Designing a minibinder against Paenibacillaceae arginase

Target, arginase from Paenibacillaceae: MAKRKIVDILPVAFDLGASRRGAAGGPQAMLQAGLAAKLRQLRLPYRIQEELNAGPAAAEQAADPALAQRPRGRPPMKHLAAAVAVNEALAARVSAAAAAGRWPLILGGDHSIAIGTIAGLASHYRRLGMLWIDAHSDMNTDLTTPSGNIHGMSLAASIGLGASPLTAIGGRIGKIRPERVALVGARSLDPEEKRLIRALGVSCFTMHDIDKRGIASVMEEAVQIVGADTDGVHVSFDIDSLDPRDAPGTGTPVGGGLSSREAFLALELIAEAGVATSAEFVEVNPEADPSGCTAELAVSLIGSLLGDRIL

Starting binder: DDDDDEELEELLYEIAIRLALILNRRASKKNKDAKKQANYTSKIMRLVKEIIAAYRKLKRRRR

The two are predicted to dock like this:
Amino acid sequence: MAKRKIVDILPVAFDLGASRRGAAGGPQAMLQAGLAAKLRQLRLPYRIQEELNAGPAAAEQAADPALAQRPRGRPPMKHLAAAVAVNEALAARVSAAAAAGRWPLILGGDHSIAIGTIAGLASHYRRLGMLWIDAHSDMNTDLTTPSGNIHGMSLAASIGLGASPLTAIGGRIGKIRPERVALVGARSLDPEEKRLIRALGVSCFTMHDIDKRGIASVMEEAVQIVGADTDGVHVSFDIDSLDPRDAPGTGTPVGGGLSSREAFLALELIAEAGVATSAEFVEVNPEADPSGCTAELAVSLIGSLLGDRIL
Amino acid sequence: DDDDDEELEELLYEIAIRLALILNRRASKKNKDAKKQANYTSKIMRLVKEIIAAYRKLKRRRR
Repeated sequence: MAKRKIVDILPVAFDLGASRRGAAGGPQAMLQAGLAAKLRQLRLPYRIQEELNAGPAAAEQAADPALAQRPRGRPPMKHLAAAVAVNEALAARVSAAAAAGRWPLILGGDHSIAIGTIAGLASHYRRLGMLWIDAHSDMNTDLTTPSGNIHGMSLAASIGLGASPLTAIGGRIGKIRPERVALVGARSLDPEEKRLIRALGVSCFTMHDIDKRGIASVMEEAVQIVGADTDGVHVSFDIDSLDPRDAPGTGTPVGGGLSSREAFLALELIAEAGVATSAEFVEVNPEADPSGCTAELAVSLIGSLLGDRIL
Repeated sequence: DDDDDEELEELLYEIAIRLALILNRRASKKNKDAKKQANYTSKIMRLVKEIIAAYRKLKRRRR
């Protein structure tokens, strides 16, 4: 993988998909924690694209009440216009990077940016596999969300369920098939998310499964699922998949998560399988990370995904 | 029989979700107006709720 392709780093400073701000600083925090130096250490060619963010016009449209209005009894989607704008721009950049034969590495931002990443990848890959490593499933829709936060809707939208402005980003709906998705590390699921996961038959390896079988057995199966009959595999890594004792710098921490050793082994196994054609690392929040240890850990994990080995 | 009713409702939910997804994907291929696909999801879920309500009403009348 990495020896033949340029790693195309796409920083996305967007956090309006989450209630807690700060993830917009995640791309810069990871770059300052030594991401470029890590890639040089691995002898990987790379480029760093100009940062995407919520522009002034997108932020102004985020206050548009017509786009935020919803039927009574449900919280409105927060910052929809801004989320659509940034994700359309991201989709275009990811599409161009993949078409140029580069290896897209997206730095978030909150997890809502996965909508644009997947839209861009789906323009290039016909059968996209998805490794979703996260304490959550992001399988709410505008009809089930308890909060209105778009970062909790990104996987459902990418499968093709939810509000049309999100599902239609990049012009095509149903960008990933449920049978090509593997969720890993789930431990905080809303009742409606559980129902949807079961109804669609999405492979979900919860922390219970990981504790019972071990991360190695789970990752071997997850890689088989997402690699079967696919021409691209995207790794969507939410830093909140790790236990907050190891990765406190995130907006929605959930206890009982992956140890740093489990996370490193998971990414090393993906690298050994050679399946990943792109990745994103999301939800690093430097405002919740006073030591910077979460950003440093994210850089080390990116390294493992891209071939860094103990021996 | 309450277990049967719960099983029926979960089956109808599963069918509705899978049908909505199929229809959304088909409409995306034929028509770039994705707003119509949000309408399919809501419309199908509403019809399923009506079917469940009708079934419960008919079941009570047979007693």

Every structure and binding outcome described here is a computational prediction, and none has been measured.

Trial 1. Do L21A, N24S and R25K, in the binder's first helix, compromise binding relative to the starting design? Result: No, predicted binding is about the same. L21 lies against the target's I159, G160, L161 and P178, N24 hydrogen-bonds to the backbone of target G160, and R25 touches target G174 and R177. Their replacements at most graze the target, at A66 and L143. The binder adopts a different pose, which may be how it absorbs these losses. The starting design stays.

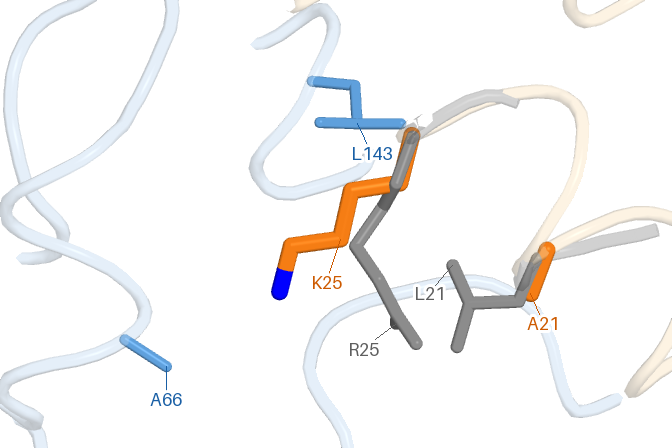
L21A and R25K near target A66 and L143, with the old binder laid onto the new pose; old side chains are gray, new ones orange and target residues blue. These views use one predicted model apiece and draw its polar contacts as dashes; the text follows the consensus of the predictions, so the two can differ.

Trial 2. Do E10Q and S28M in the first helix, with K35Y and K49Y in the second, reduce binding? Result: No, they increase predicted binding. Position 10 trades a salt bridge with target R195 for a hydrogen bond to its backbone. M28 gives up serine's hydrogen bond to the backbone of target I173 but rests against both R172 and I173. Neither lysine has a steady contact, whereas Y35 meets target S164 and A168, and Y49 meets target L143 and T144 and hydrogen-bonds to E192. Broader engagement of the second helix plausibly helps, though no single substitution can take the credit. All four are carried forward.

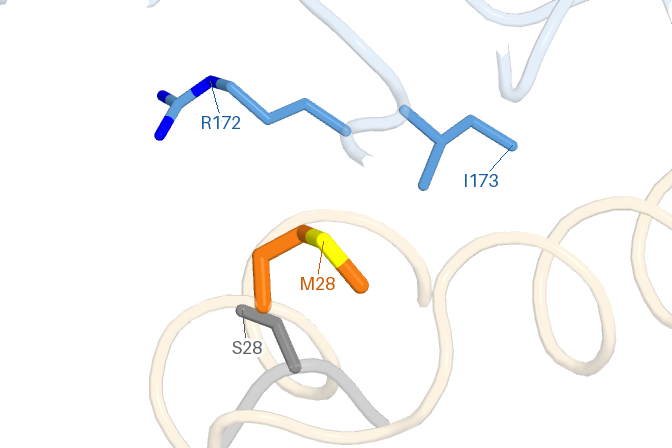
S28M beside target R172 and I173, with the old binder laid onto the new pose.

Trial 3. What is the impact of E50D, in the second helix, on binding strength? Result: Predicted binding strength falls sharply. E50 has no steady target contact, and the shorter D50 forms a salt bridge with target R72. Elsewhere, contacts shift: the binder's L21, for example, leaves target P178 and reaches G160. These exchanges do not explain so large a drop, but they show that a new salt bridge need not mean a better design. E50 stays.

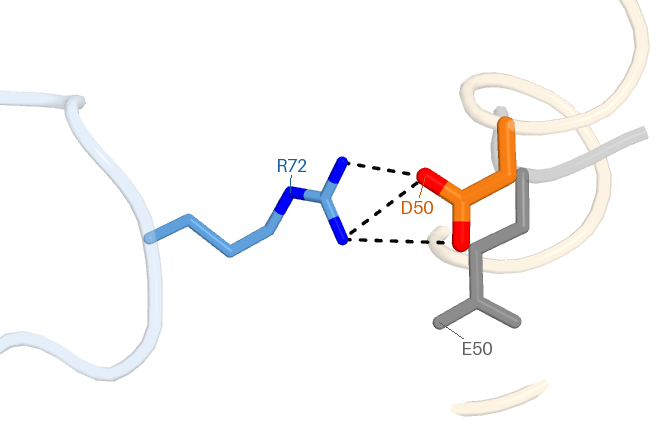
E50D and target R72.

Trial 4. Are R25F, A34I, A38K and R46E together favourable or unfavourable? Result: Strongly unfavourable in the prediction. No reliable pose emerges, so only the old contacts can guide us. The binder's A34 sits against target G171 and R172, and its A38 against S164, where larger side chains may not fit. R25 touches target R177, while R46 hydrogen-bonds to the backbone of target A66 and Q69, which glutamate's side chain cannot do as a donor. Any of these could matter, and the set is dropped.

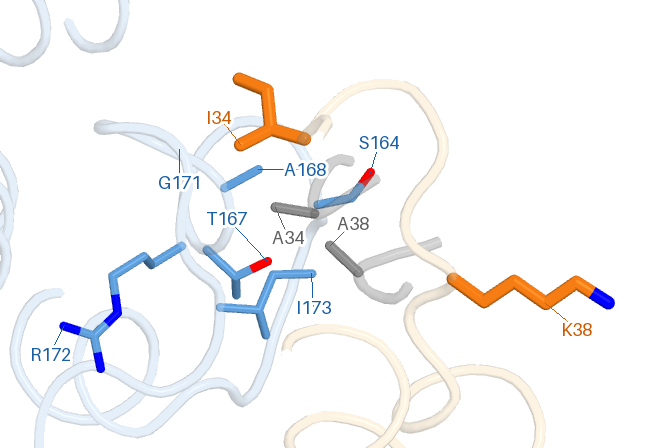
A34I and A38K with target S164, T167, A168, G171, R172 and I173.

Trial 5. How do Q10Y, Y13F, L21W and R25W, all in the first helix, affect binding? Result: Predicted binding suffers greatly. The model again cannot place the binder with confidence. In the best design so far, Q10 and Y13 meet the target helix carrying R195 and L196, L21 nestles against target I159, L161 and P178, and R25 lies by target R177. Tryptophans one turn apart may crowd this surface, although the other substitutions could also contribute. None is kept.

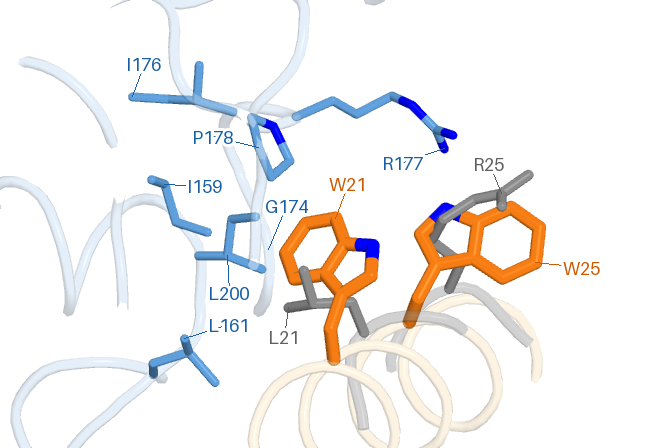
L21W and R25W with target I159, L161, G174, I176, R177, P178 and L200.

Trial 6. Does M28N compromise binding relative to the best design so far? Result: Yes, it is predicted to. The binder's M28 lies against target R172 and I173. Asparagine still touches R172, but swaps the packing against I173 for a hydrogen bond to its backbone. Since this is the only substitution, we can infer that a long nonpolar side chain suits this loop better than a short polar one. M28 stays.

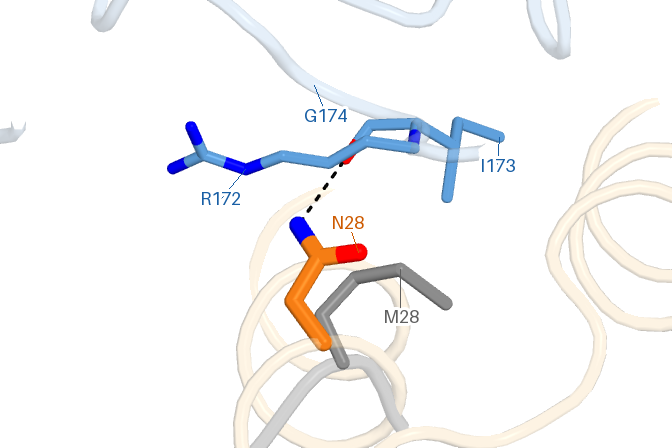
M28N with target R172, I173 and G174.

Trial 7. Does N39R, in the second helix, reduce binding? Result: No, it increases predicted binding. N39 hydrogen-bonds to target S164, whereas the longer, positively charged arginine reaches target D64 and forms a salt bridge. The binder's Y13 also gains contact with target A199, and its R46 with A66. The gain belongs to this substitution, probably through the charge pairing or the accompanying adjustments. R39 joins the best design so far.

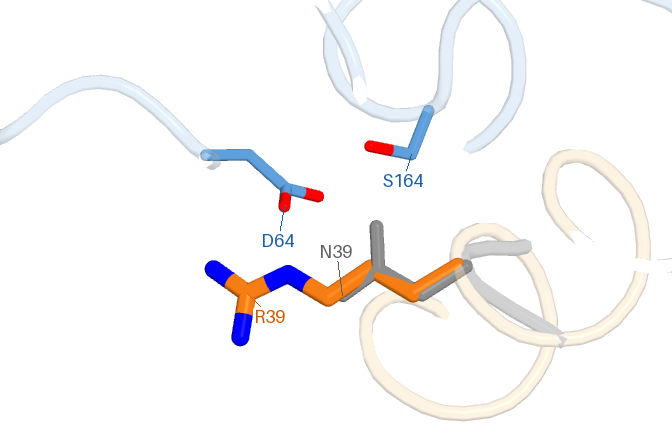
N39R with target D64 and S164.

Trial 8. What impact do Y13K, I17T, R18K and R46E have on binding strength? Result: Predicted binding strength drops steeply. No dependable pose is found. Beforehand, the binder's Y13 and I17 cover target R195, L196, A199 and L200, and its R18 hydrogen-bonds to the backbone of A199. Lysine and threonine probably suit this largely nonpolar patch poorly. R46E also puts a negative charge where arginine forms a salt bridge with target D142. The causes cannot be separated, and all four are discarded.

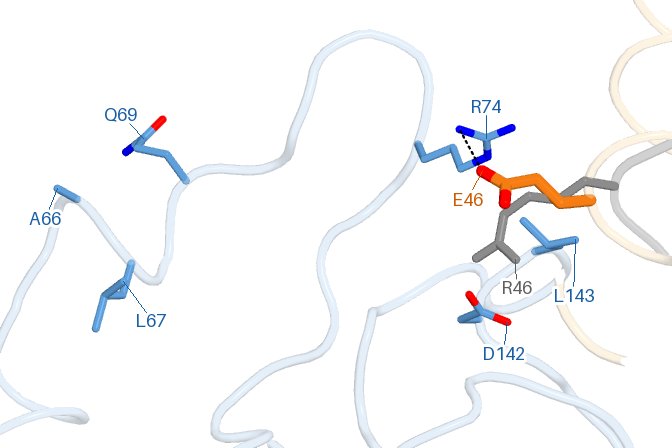
R46E with target A66, L67, Q69, R74, D142 and L143.

Trial 9. Is the combination of Y13W, N24V and E50Y favourable or unfavourable? Result: Very unfavourable, by prediction. Y13 touches target R195, L196 and A199, but the bulkier tryptophan keeps only R195. V24 loses asparagine's contact with target I173, and Y50 merely brushes target Q69. The binder's E9 also loses a salt bridge with target R195. A disturbed fit of the first helix is one possible cause, though position 50 has already proved sensitive by itself. The best design so far is unchanged.

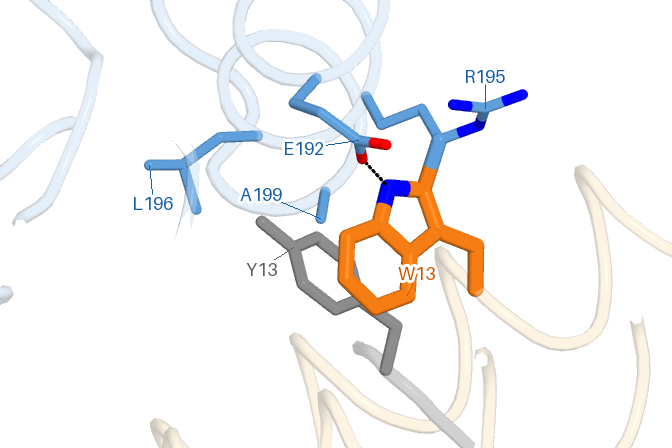
Y13W with target E192, R195, L196 and A199.

Trial 10. What is the effect of R25H, Q37H and R46E on binding? Result: Predicted binding suffers badly. H25 replaces a like-charge approach to target R177 with a hydrogen bond, while H37 keeps only a faint version of glutamine's contact with target I173. E46 still touches target L143, but loses arginine's salt bridge to D142 and its hydrogen bonds to the backbone of A66 and Q69. R46E is thus a likely contributor, although it is not isolated. The set is dropped.

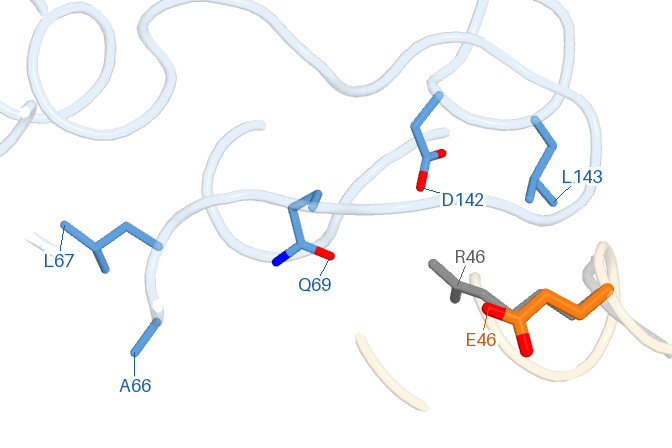
R46E with target A66, L67, Q69, D142 and L143.

Trial 11. Do A34V, T41S and M45F, in the second helix, compromise binding? Result: Yes, severely in the prediction. V34 adds target A168 and I173 to alanine's contacts with G171 and R172. F45 reaches target L161 where methionine only skims L143, and S41 loses threonine's faint contacts. Meanwhile, the binder's Q10 loses its hydrogen bond to target R195, and its Y13 leaves L196 and A199. Extra bulk on the second helix may be levering the first away. None of these is kept.

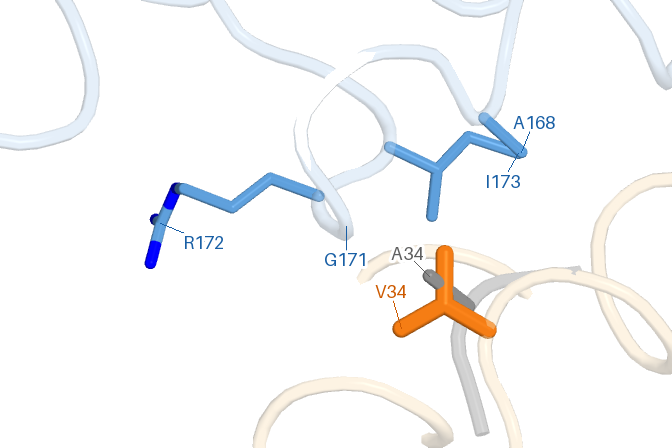
A34V with target A168, G171, R172 and I173.

Trial 12. Do R25E, Y35F and E50I reduce binding? Result: Yes, they reduce predicted binding. E25 turns the like-charge approach to target R177 into a salt bridge. F35 keeps tyrosine's contact with target A168 but lacks the hydroxyl that hydrogen-bonds to target E88. Position 50 has no steady contact before or after, and the binder's Q10 loses its hydrogen bond to target R195. Whatever the new salt bridge offers, the combination comes out behind and is set aside.

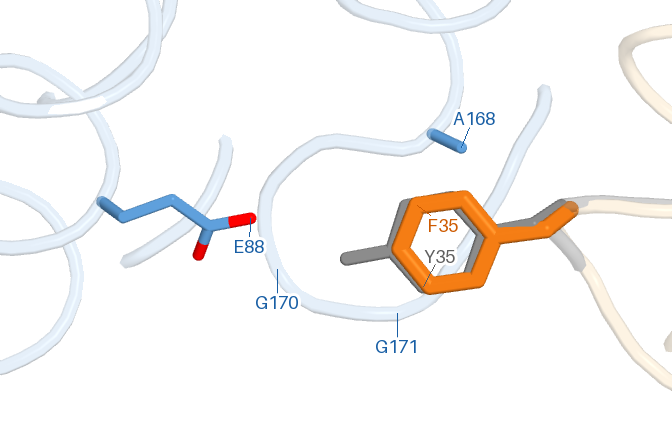
Y35F with target E88, A168, G170 and G171.

Trial 13. What impact does Y35K have on binding strength? Result: Predicted binding strength is essentially unaffected. Lysine, the binder's original residue here, keeps the contact with target A168 and loses the hydrogen bond to target E88. That bond therefore seems dispensable, which suggests its loss alone does not account for the previous result. With no gain, Y35 stays.

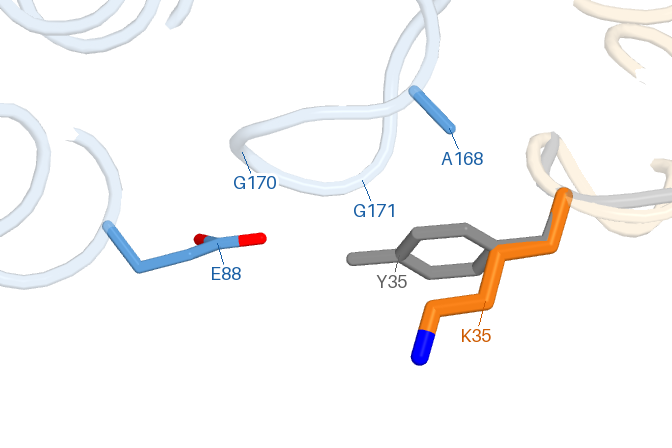
Y35K with target E88, A168, G170 and G171.

Trial 14. Are Y13L, A53D and R63K together favourable or unfavourable? Result: Favourable in the prediction. L13 keeps only target R195 among tyrosine's partners, while the binder's I17 and M45 both gain contact with target L161. D53, in the second helix, forms a salt bridge with target R72 where alanine has no steady contact. The terminal residue 63 has no steady contact in either form. The salt bridge and the closer fit around L161 may both help, but neither is isolated. All three substitutions are carried forward.

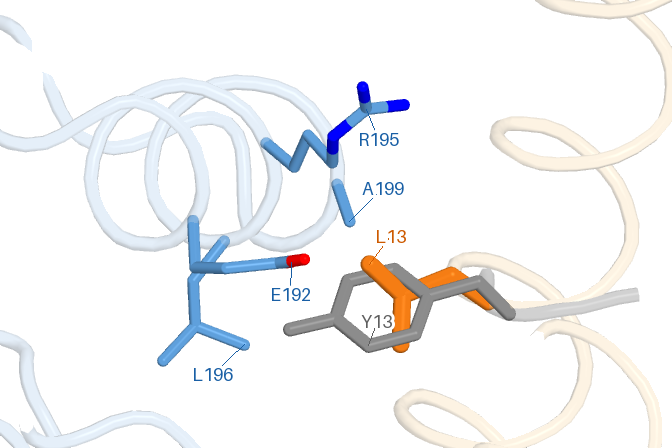
Y13L with target E192, R195, L196 and A199.

Trial 15. How do E6T, E14I, M28S and A38V affect binding? Result: Predicted binding suffers heavily. The binder has no trustworthy pose. Before the change, its E6 only grazes target R195, E14 rests on target A199, M28 on R172 and I173, and A38 on S164. A short polar residue at 28 echoes trial 6, and a branched valine may crowd S164, but both explanations are inferences. The set is discarded.

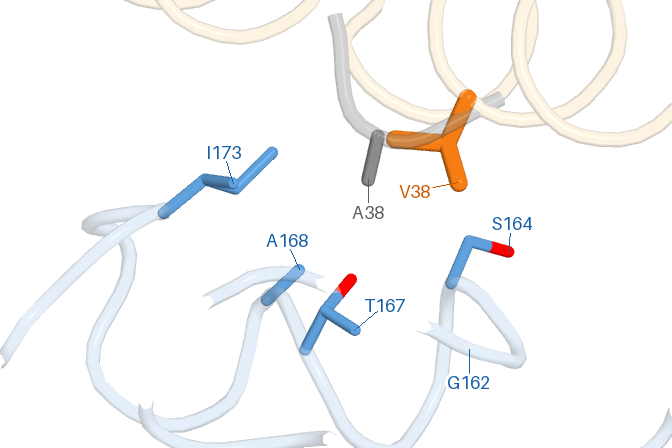
A38V with target G162, S164, T167, A168 and I173.

The best design overall comes from trial 14 and carries E10Q, Y13L, S28M, K35Y, N39R, K49Y, A53D and R63K. It has a confidently modelled interface and is predicted to bind far better than the start.

Final binder: DDDDDEELEQLLLEIAIRLALILNRRAMKKNKDAYKQARYTSKIMRLVYEIIDAYRKLKRRRK

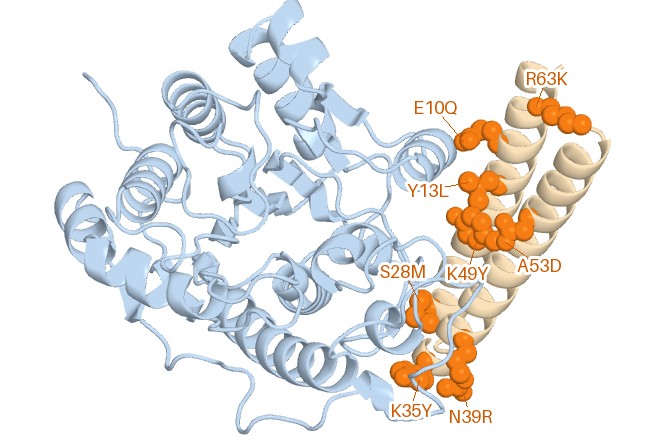
The final complex, with the target pale blue, the binder pale orange and side chains that differ from the start shown as orange spheres.

What does this target want from a binder? The predictions favour contact from both helices. On the first, Q10 and L13 meet target R195, and E14 meets A199. The aliphatic I17 and L21 cover the nonpolar patch of target I159, L161, P178, L196 and L200. Position 28 favours a long nonpolar side chain against target R172 and I173.

On the second helix, the favoured design keeps small alanines at 34 and 38, close to target G171, R172 and S164, with M45 against L161 and Y49 against R72, L143 and T144. It has arginine at 46 beside target P71 and L143, and aspartate at 53 paired with R72. Arginine at 39 helps on its own, although its salt bridge to target D64 is not among the final contacts. Position 35 accepts tyrosine or lysine.

The clearest things to avoid are asparagine at 28 and aspartate at 50, each of which lowers predicted binding by itself. The predictions also disfavour glutamate at 46, larger residues at 34 and 38, and tryptophan at 13, 21 or 25, though these appear only in combinations. An added contact is worth keeping only when the predicted binding of the whole design improves.